# Designing an antibody Fv against a Bacillaceae DUF2521 family protein

Target sequence: MGIVISLEPHRIQKEWKEEKRLLQDLDVREVKATAEKVFTPVFHRFEFPYSFLEEACMDLALEAFLSGGKFSRYVENRALPFTFQLQAGAAAGGIAEELYEFMQCWVEDDPGCYYKEMKEAVDSFIMYWWKRGLETGVRKQSTDFRKR

Starting Fv, with each chain numbered sequentially: VH: QVQLQQSDAELVKPGASVKISCKASGYNFTYLNMHWAKQKPEQGLEWIGYIDPETGRTKYNEKFKGKATLTADKSSSTAYMQLNSLTSEDSAVYFCKRGGLRHWGQGTTLTVSS VL: DIQMTQSPASLSVSVGETVTITCRASENVRKDLAWYQQKQGKSPQLLVYAANRLKDGVPSRFSGSGSGTQYSLKINSLQSEDFGSYYCQHFLRLPYTFGGGTRLEIK

All structures and binding outcomes here were predicted by computation, not measured.

## The edges of the site

Step 1 made the light-chain swaps V29I and R53K. Val29 had no stable contact, while Arg53 hydrogen-bonded to the backbone of target Glu47 and lay against Phe48 and Pro49. The variant ranked worse than the start. It could not be placed reliably, leaving the cause unclear.

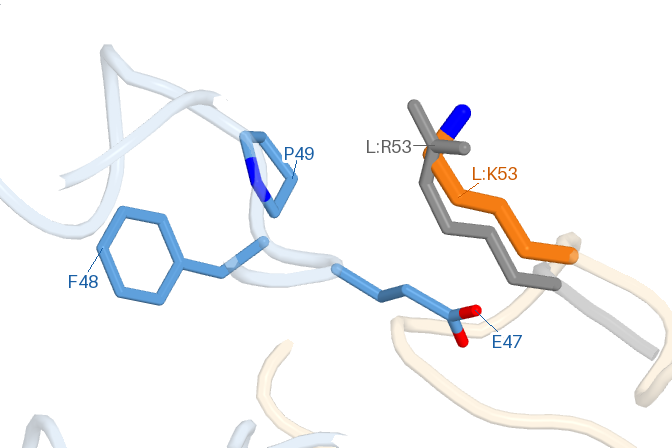
Light-chain R53K near target Glu47, Phe48 and Pro49, with the old side chain gray, the new one orange and target residues blue. The close-ups each come from a single predicted structure, whose polar contacts are dashed; the text counts only contacts that most of the models share.

Step 2 tried heavy-chain Y50F and L101S. Tyr50 had rested on target Glu101, and Leu101 on target Cys105 and Trp106. The pair was predicted to impair binding. No dependable pose emerged, though serine plausibly covered less of that nonpolar surface.

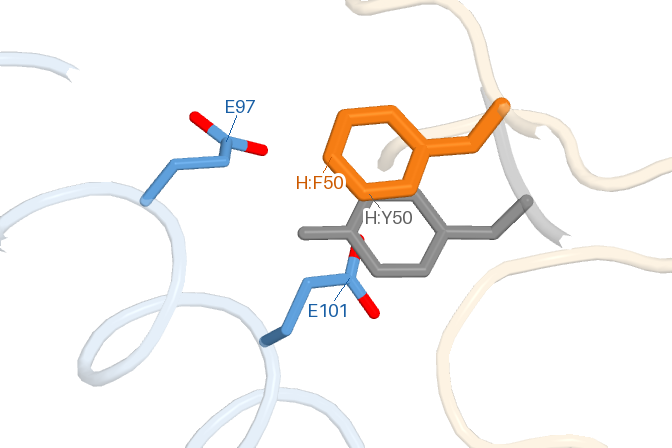
Heavy-chain Y50F beside target Glu97 and Glu101.

Step 3 combined heavy-chain Y31F and D52E with light-chain R30Y and R53L. Tyr31 touched target Pro111 and Tyr115 and made a backbone hydrogen bond to Tyr100. Asp52 sat near the like-charged target Glu97, Arg30 paired with target Glu55 and Asp59, and Arg53 held its original contacts. This design ranked worse, with an uncertain pose. Removing the arginines' polar contacts may have contributed.

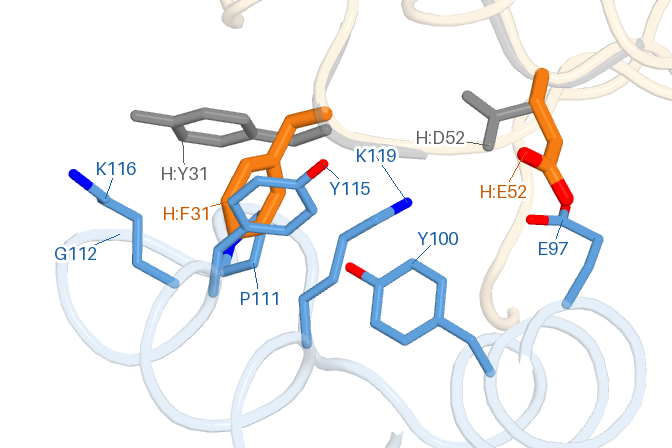
Heavy-chain Y31F and D52E, overlaid on the earlier pose, near target Glu97, Tyr100 and Tyr115.

## The heavy chain near target Tyr100 and Asp109

Step 4 introduced heavy-chain Y31D and R102K, replacing that same tyrosine and an arginine that only grazed target Glu108 and Asp109. The swaps were predicted to improve binding, and this became the current lead. Asp31 gave up the ring's packing but kept the backbone bond, and heavy-chain Leu32 now met target Tyr115. Lys102 formed a salt bridge with target Asp109, a plausible source of the gain, although neither swap was tested alone.

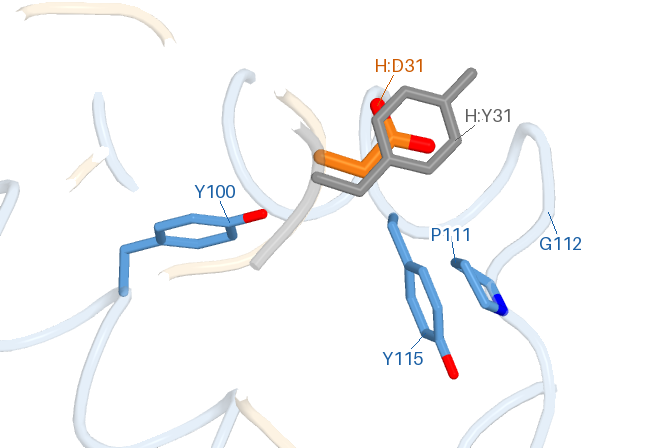
Heavy-chain Y31D near target Tyr100, Pro111 and Tyr115.

Step 5 made heavy-chain D31Y, R57K and R98G, plus light-chain L33R. Asp31 bonded to target Tyr100, Arg57 lay against target Glu97, Arg98 bonded to the backbone of target Asp109, and Leu33 brushed target Trp106. The variant ranked far worse and had no credible placement. Losing Arg98's side chain, or putting charge at a normally buried leucine, could have been responsible.

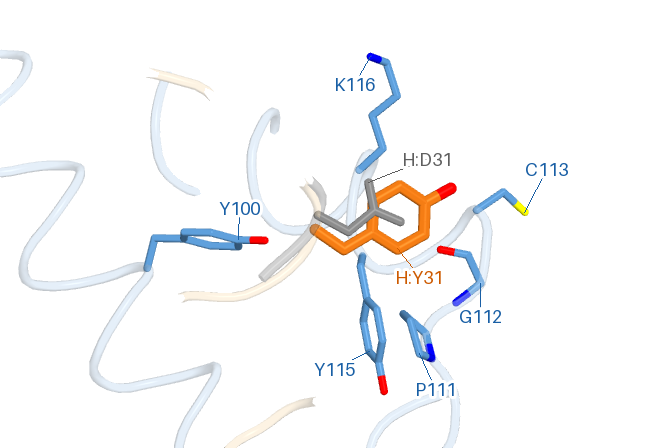
Heavy-chain D31Y, overlaid on the earlier pose, near target Tyr100, Pro111 and Tyr115.

## Around target Trp106 and Tyr115

In step 6, light-chain K31S and D32N replaced a lysine that skimmed target Phe52 and an aspartate lying against target Trp106. The design ranked better and became the current lead. Ser31 made only glancing contact, but Asn32 nestled among target Phe52, Phe102 and Trp106, hydrogen-bonding to the tryptophan. Light-chain Ala50 and Arg53 also reached target Tyr50, while light-chain Tyr49 lost its packing against Trp106. A closer fit to this aromatic cluster probably helped.

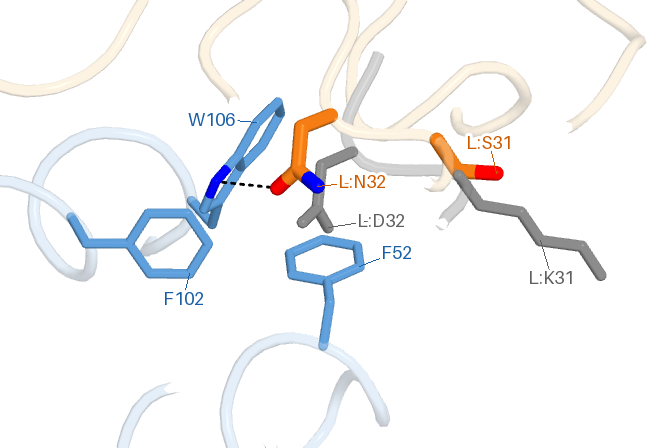
Light-chain D32N and K31S beside target Phe52, Phe102 and Trp106.

Step 7 made heavy-chain D31L, L32Y, H35K and R57H. Asp31 contacted target Tyr100 and Tyr115, and Leu32 touched target Gln104 and Tyr115. His35 hydrogen-bonded to target Glu101, while Arg57 engaged target Gly93 and Glu97. Together, the swaps were predicted to impair binding severely. The pose shifted: Leu31 lost the backbone bond while touching target Gly112, Tyr115 and Lys116, Tyr32 fitted loosely, and His57 made no lasting contact. Lys35 gained a salt bridge with target Glu101, apparently too little to compensate.

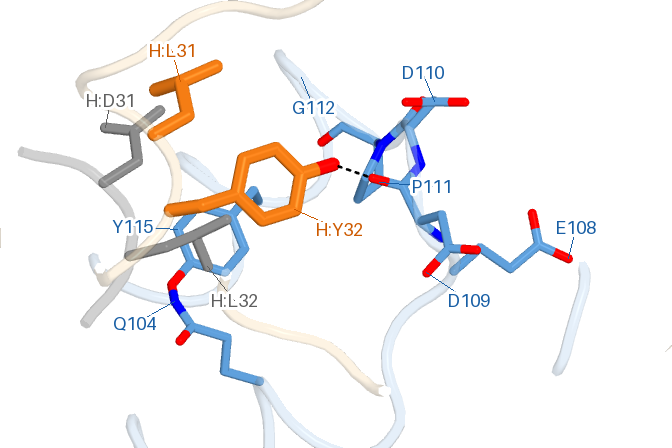
Heavy-chain D31L and L32Y near target Gln104, Pro111, Gly112 and Tyr115.

Step 8 tested light-chain N32E and R53N. Asn32 sat in the aromatic cluster, and Arg53 touched target Tyr50 and bonded to the backbone of Pro49. The ranking was essentially unchanged, so the current lead stayed. Glu32 kept the packing without the hydrogen bond, and Asn53 scarcely reached the target. This suggested that neither bond was essential, and that charge removal alone did not explain step 6.

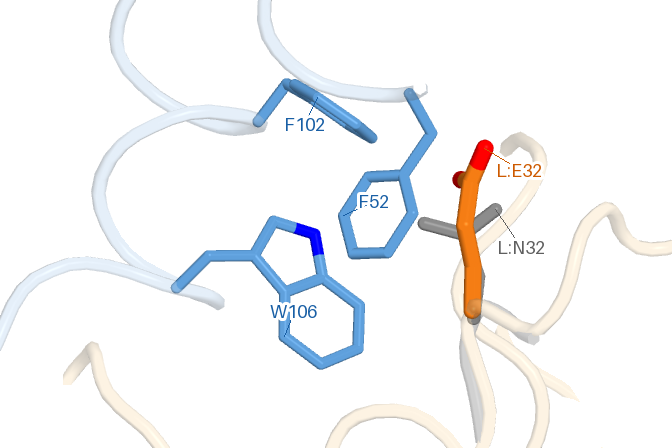
Light-chain N32E among target Phe52, Phe102 and Trp106.

Step 9 paired light-chain S31Y, at a serine brushing target Phe52 and Trp106, with R53K, at the arginine beside target Pro49 and Tyr50. Predicted binding hardly moved, and neither swap was kept. Tyr31 leaned on target Phe52, and Lys53 retained the Tyr50 contact without the backbone bond. Lysine thus seemed tolerable here, casting some suspicion on V29I in step 1, although the background differed.

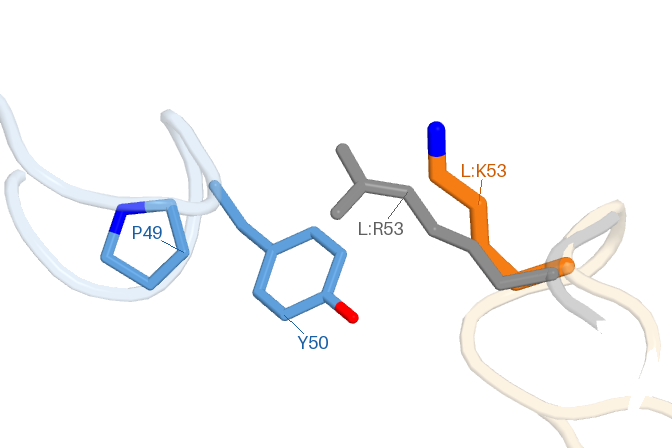
Light-chain R53K beside target Pro49 and Tyr50.

Step 10 brought heavy-chain L32K and light-chain F91I. Leu32 rested on target Gln104 and Tyr115, and Phe91 on target Cys105 and Trp106. The result ranked worse. Both replacements touched the same partners as before, so the contacts did not explain the loss.

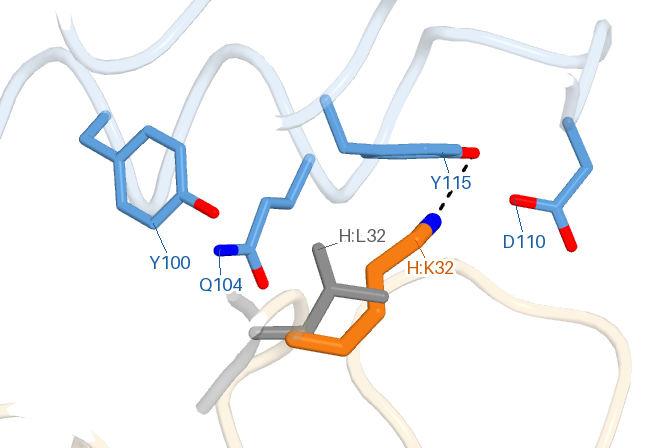
Heavy-chain L32K near target Gln104 and Tyr115.

## Around the target's charged residues

Step 11 combined heavy-chain N28T, D31E and E54D with light-chain N52D. Neither asparagine had a persistent contact, Asp31 met target Tyr100 and Tyr115, and Glu54 only just reached target Lys119. The set was predicted to improve binding and became the current lead. Glu31 preserved its predecessor's contacts, Thr28 and light-chain Asp52 stayed clear of the target, and heavy-chain Gly100 lost a backbone bond to target Gln104. Asp54 formed a salt bridge with target Lys119. Its shorter side chain may have positioned the charge better, though its effect was not isolated.

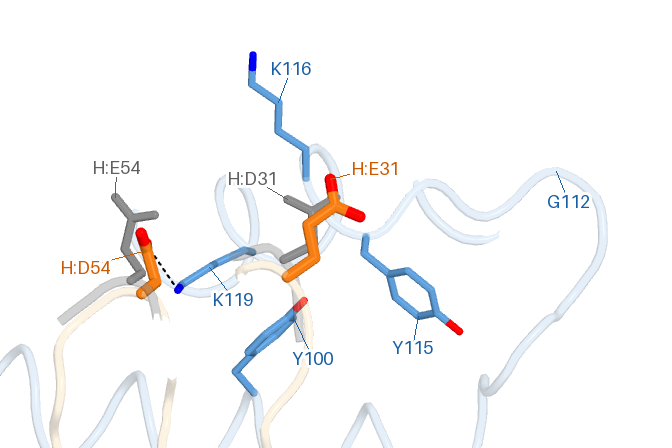
Heavy-chain D31E and E54D near target Tyr100, Tyr115 and Lys119.

Step 12 made heavy-chain T30M, D52Y and G100Y, with light-chain R30I. Thr30 grazed target Lys119, and Gly100 skimmed target Gln104, Cys105 and Glu108. Asp52 and Arg30 formed salt bridges with target Lys119 and Glu55, respectively. The variant ranked much worse, and its pose was unresolved. Lost charge pairing and added bulk were both plausible causes.

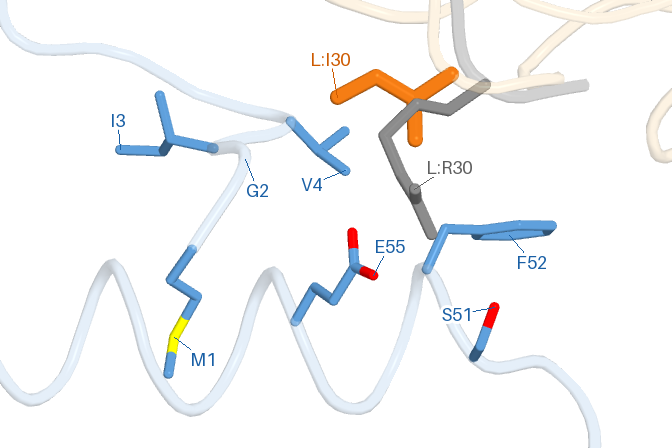
Light-chain R30I near target Ile3, Phe52 and Glu55.

Step 13 tried heavy-chain H35R and G100L, altering the histidine bonded to target Glu101 and that same glycine. A large drop in binding was predicted. Arg35 bonded to target Glu101 and Gln104, and Leu100 met target Cys105 and Trp106. However, heavy-chain Asp54, Arg57 and Arg98 lost their salt bridges to target Lys119, Glu97 and Glu108, respectively. Larger central side chains may have pushed the surrounding contacts apart.

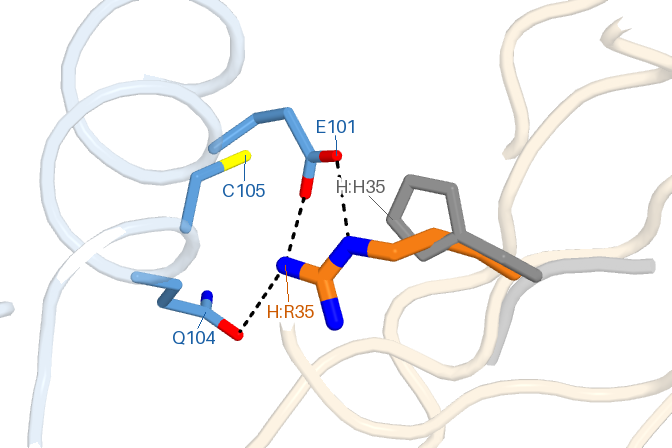
Heavy-chain H35R beside target Glu101, Gln104 and Cys105.

Step 14 introduced heavy-chain Y50N and R98L. Tyr50 covered target Glu97 and Glu101, while Arg98 formed salt bridges with target Glu108 and Asp109. The pair ranked far worse. Asn50 traded packing for a hydrogen bond to target Glu101, Leu98 lost contact, and heavy-chain Leu101 and Lys102 lost their backbone bonds to target Glu108. Arg98 may have helped anchor its whole loop.

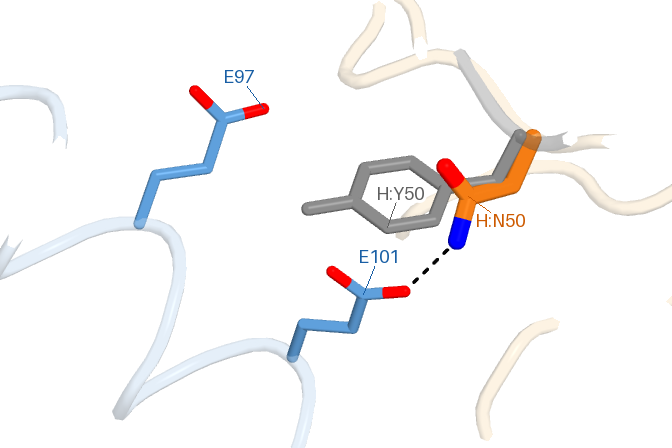
Heavy-chain Y50N beside target Glu97 and Glu101.

Step 15 made heavy-chain L32D, Y50W and R98K, plus light-chain Y49D. Leu32 lay against target Gln104 and Tyr115, Tyr50 and Arg98 held the contacts just described, and Tyr49 brushed target Tyr50 and Trp106. These swaps were predicted to impair binding greatly. Without a trustworthy pose the cause remained open, though new aspartates might have suited this acidic surface poorly.

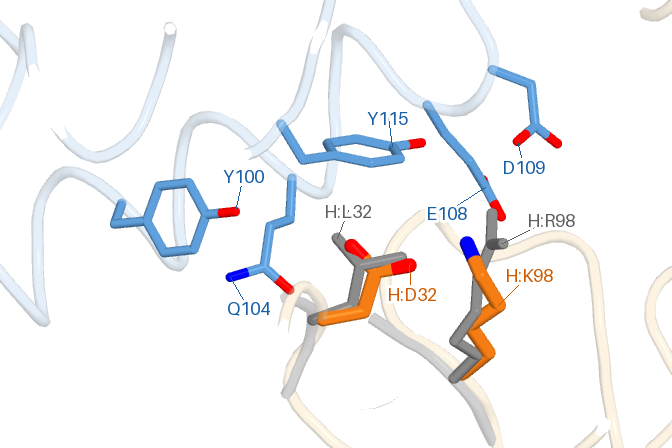
Heavy-chain L32D and R98K, overlaid on the earlier pose, near target Gln104, Glu108, Asp109 and Tyr115.

## What the target wants

The best design came from step 11. It ranked far better than the start, with a moderately confident predicted interface, and carried heavy-chain N28T, Y31E, E54D and R102K with light-chain K31S, D32N and N52D.

Final Fv: VH: QVQLQQSDAELVKPGASVKISCKASGYTFTELNMHWAKQKPEQGLEWIGYIDPDTGRTKYNEKFKGKATLTADKSSSTAYMQLNSLTSEDSAVYFCKRGGLKHWGQGTTLTVSS VL: DIQMTQSPASLSVSVGETVTITCRASENVRSNLAWYQQKQGKSPQLLVYAADRLKDGVPSRFSGSGSGTQYSLKINSLQSEDFGSYYCQHFLRLPYTFGGGTRLEIK

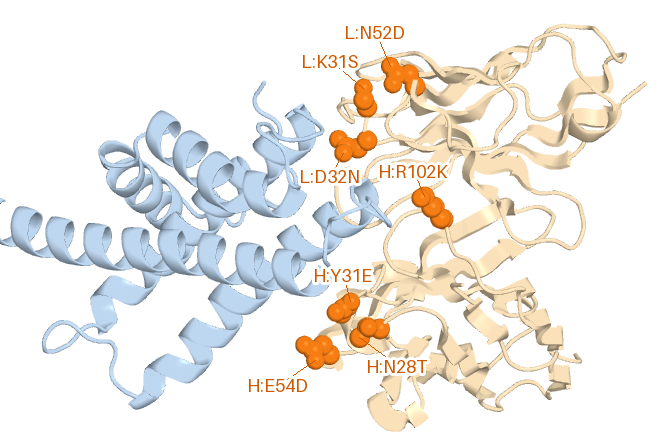
The final complex, with the target pale blue, the binder pale orange and side chains that differ from the start as orange spheres.

The predictions favored complementary charges around the site. Heavy-chain Arg98 and Lys102 met the target's Glu108–Asp109 loop, heavy-chain Arg57 met target Glu97, and light-chain Arg30 met target Glu55. Heavy-chain Asp52 and Asp54 paired with target Lys119.

In the center, they favored polar heavy-chain Asn33 and His35 and aromatic heavy-chain Tyr50 and light-chain Tyr96 around target Glu101. Nonpolar heavy-chain Leu101 and light-chain Phe91 covered target Cys105 and Trp106, with heavy-chain Leu32 against target Tyr115. Light-chain position 32 fitted the aromatic cluster as asparagine or glutamate, and light-chain positions 31 and 53 appeared tolerant.

Every variant that replaced heavy-chain Leu32, Tyr50 or Arg98, or enlarged heavy-chain His35 or Gly100, ranked worse, though always alongside other swaps. The predictions therefore favored keeping those residues and avoiding central bulk that gains local contacts at the expense of the surrounding salt bridges.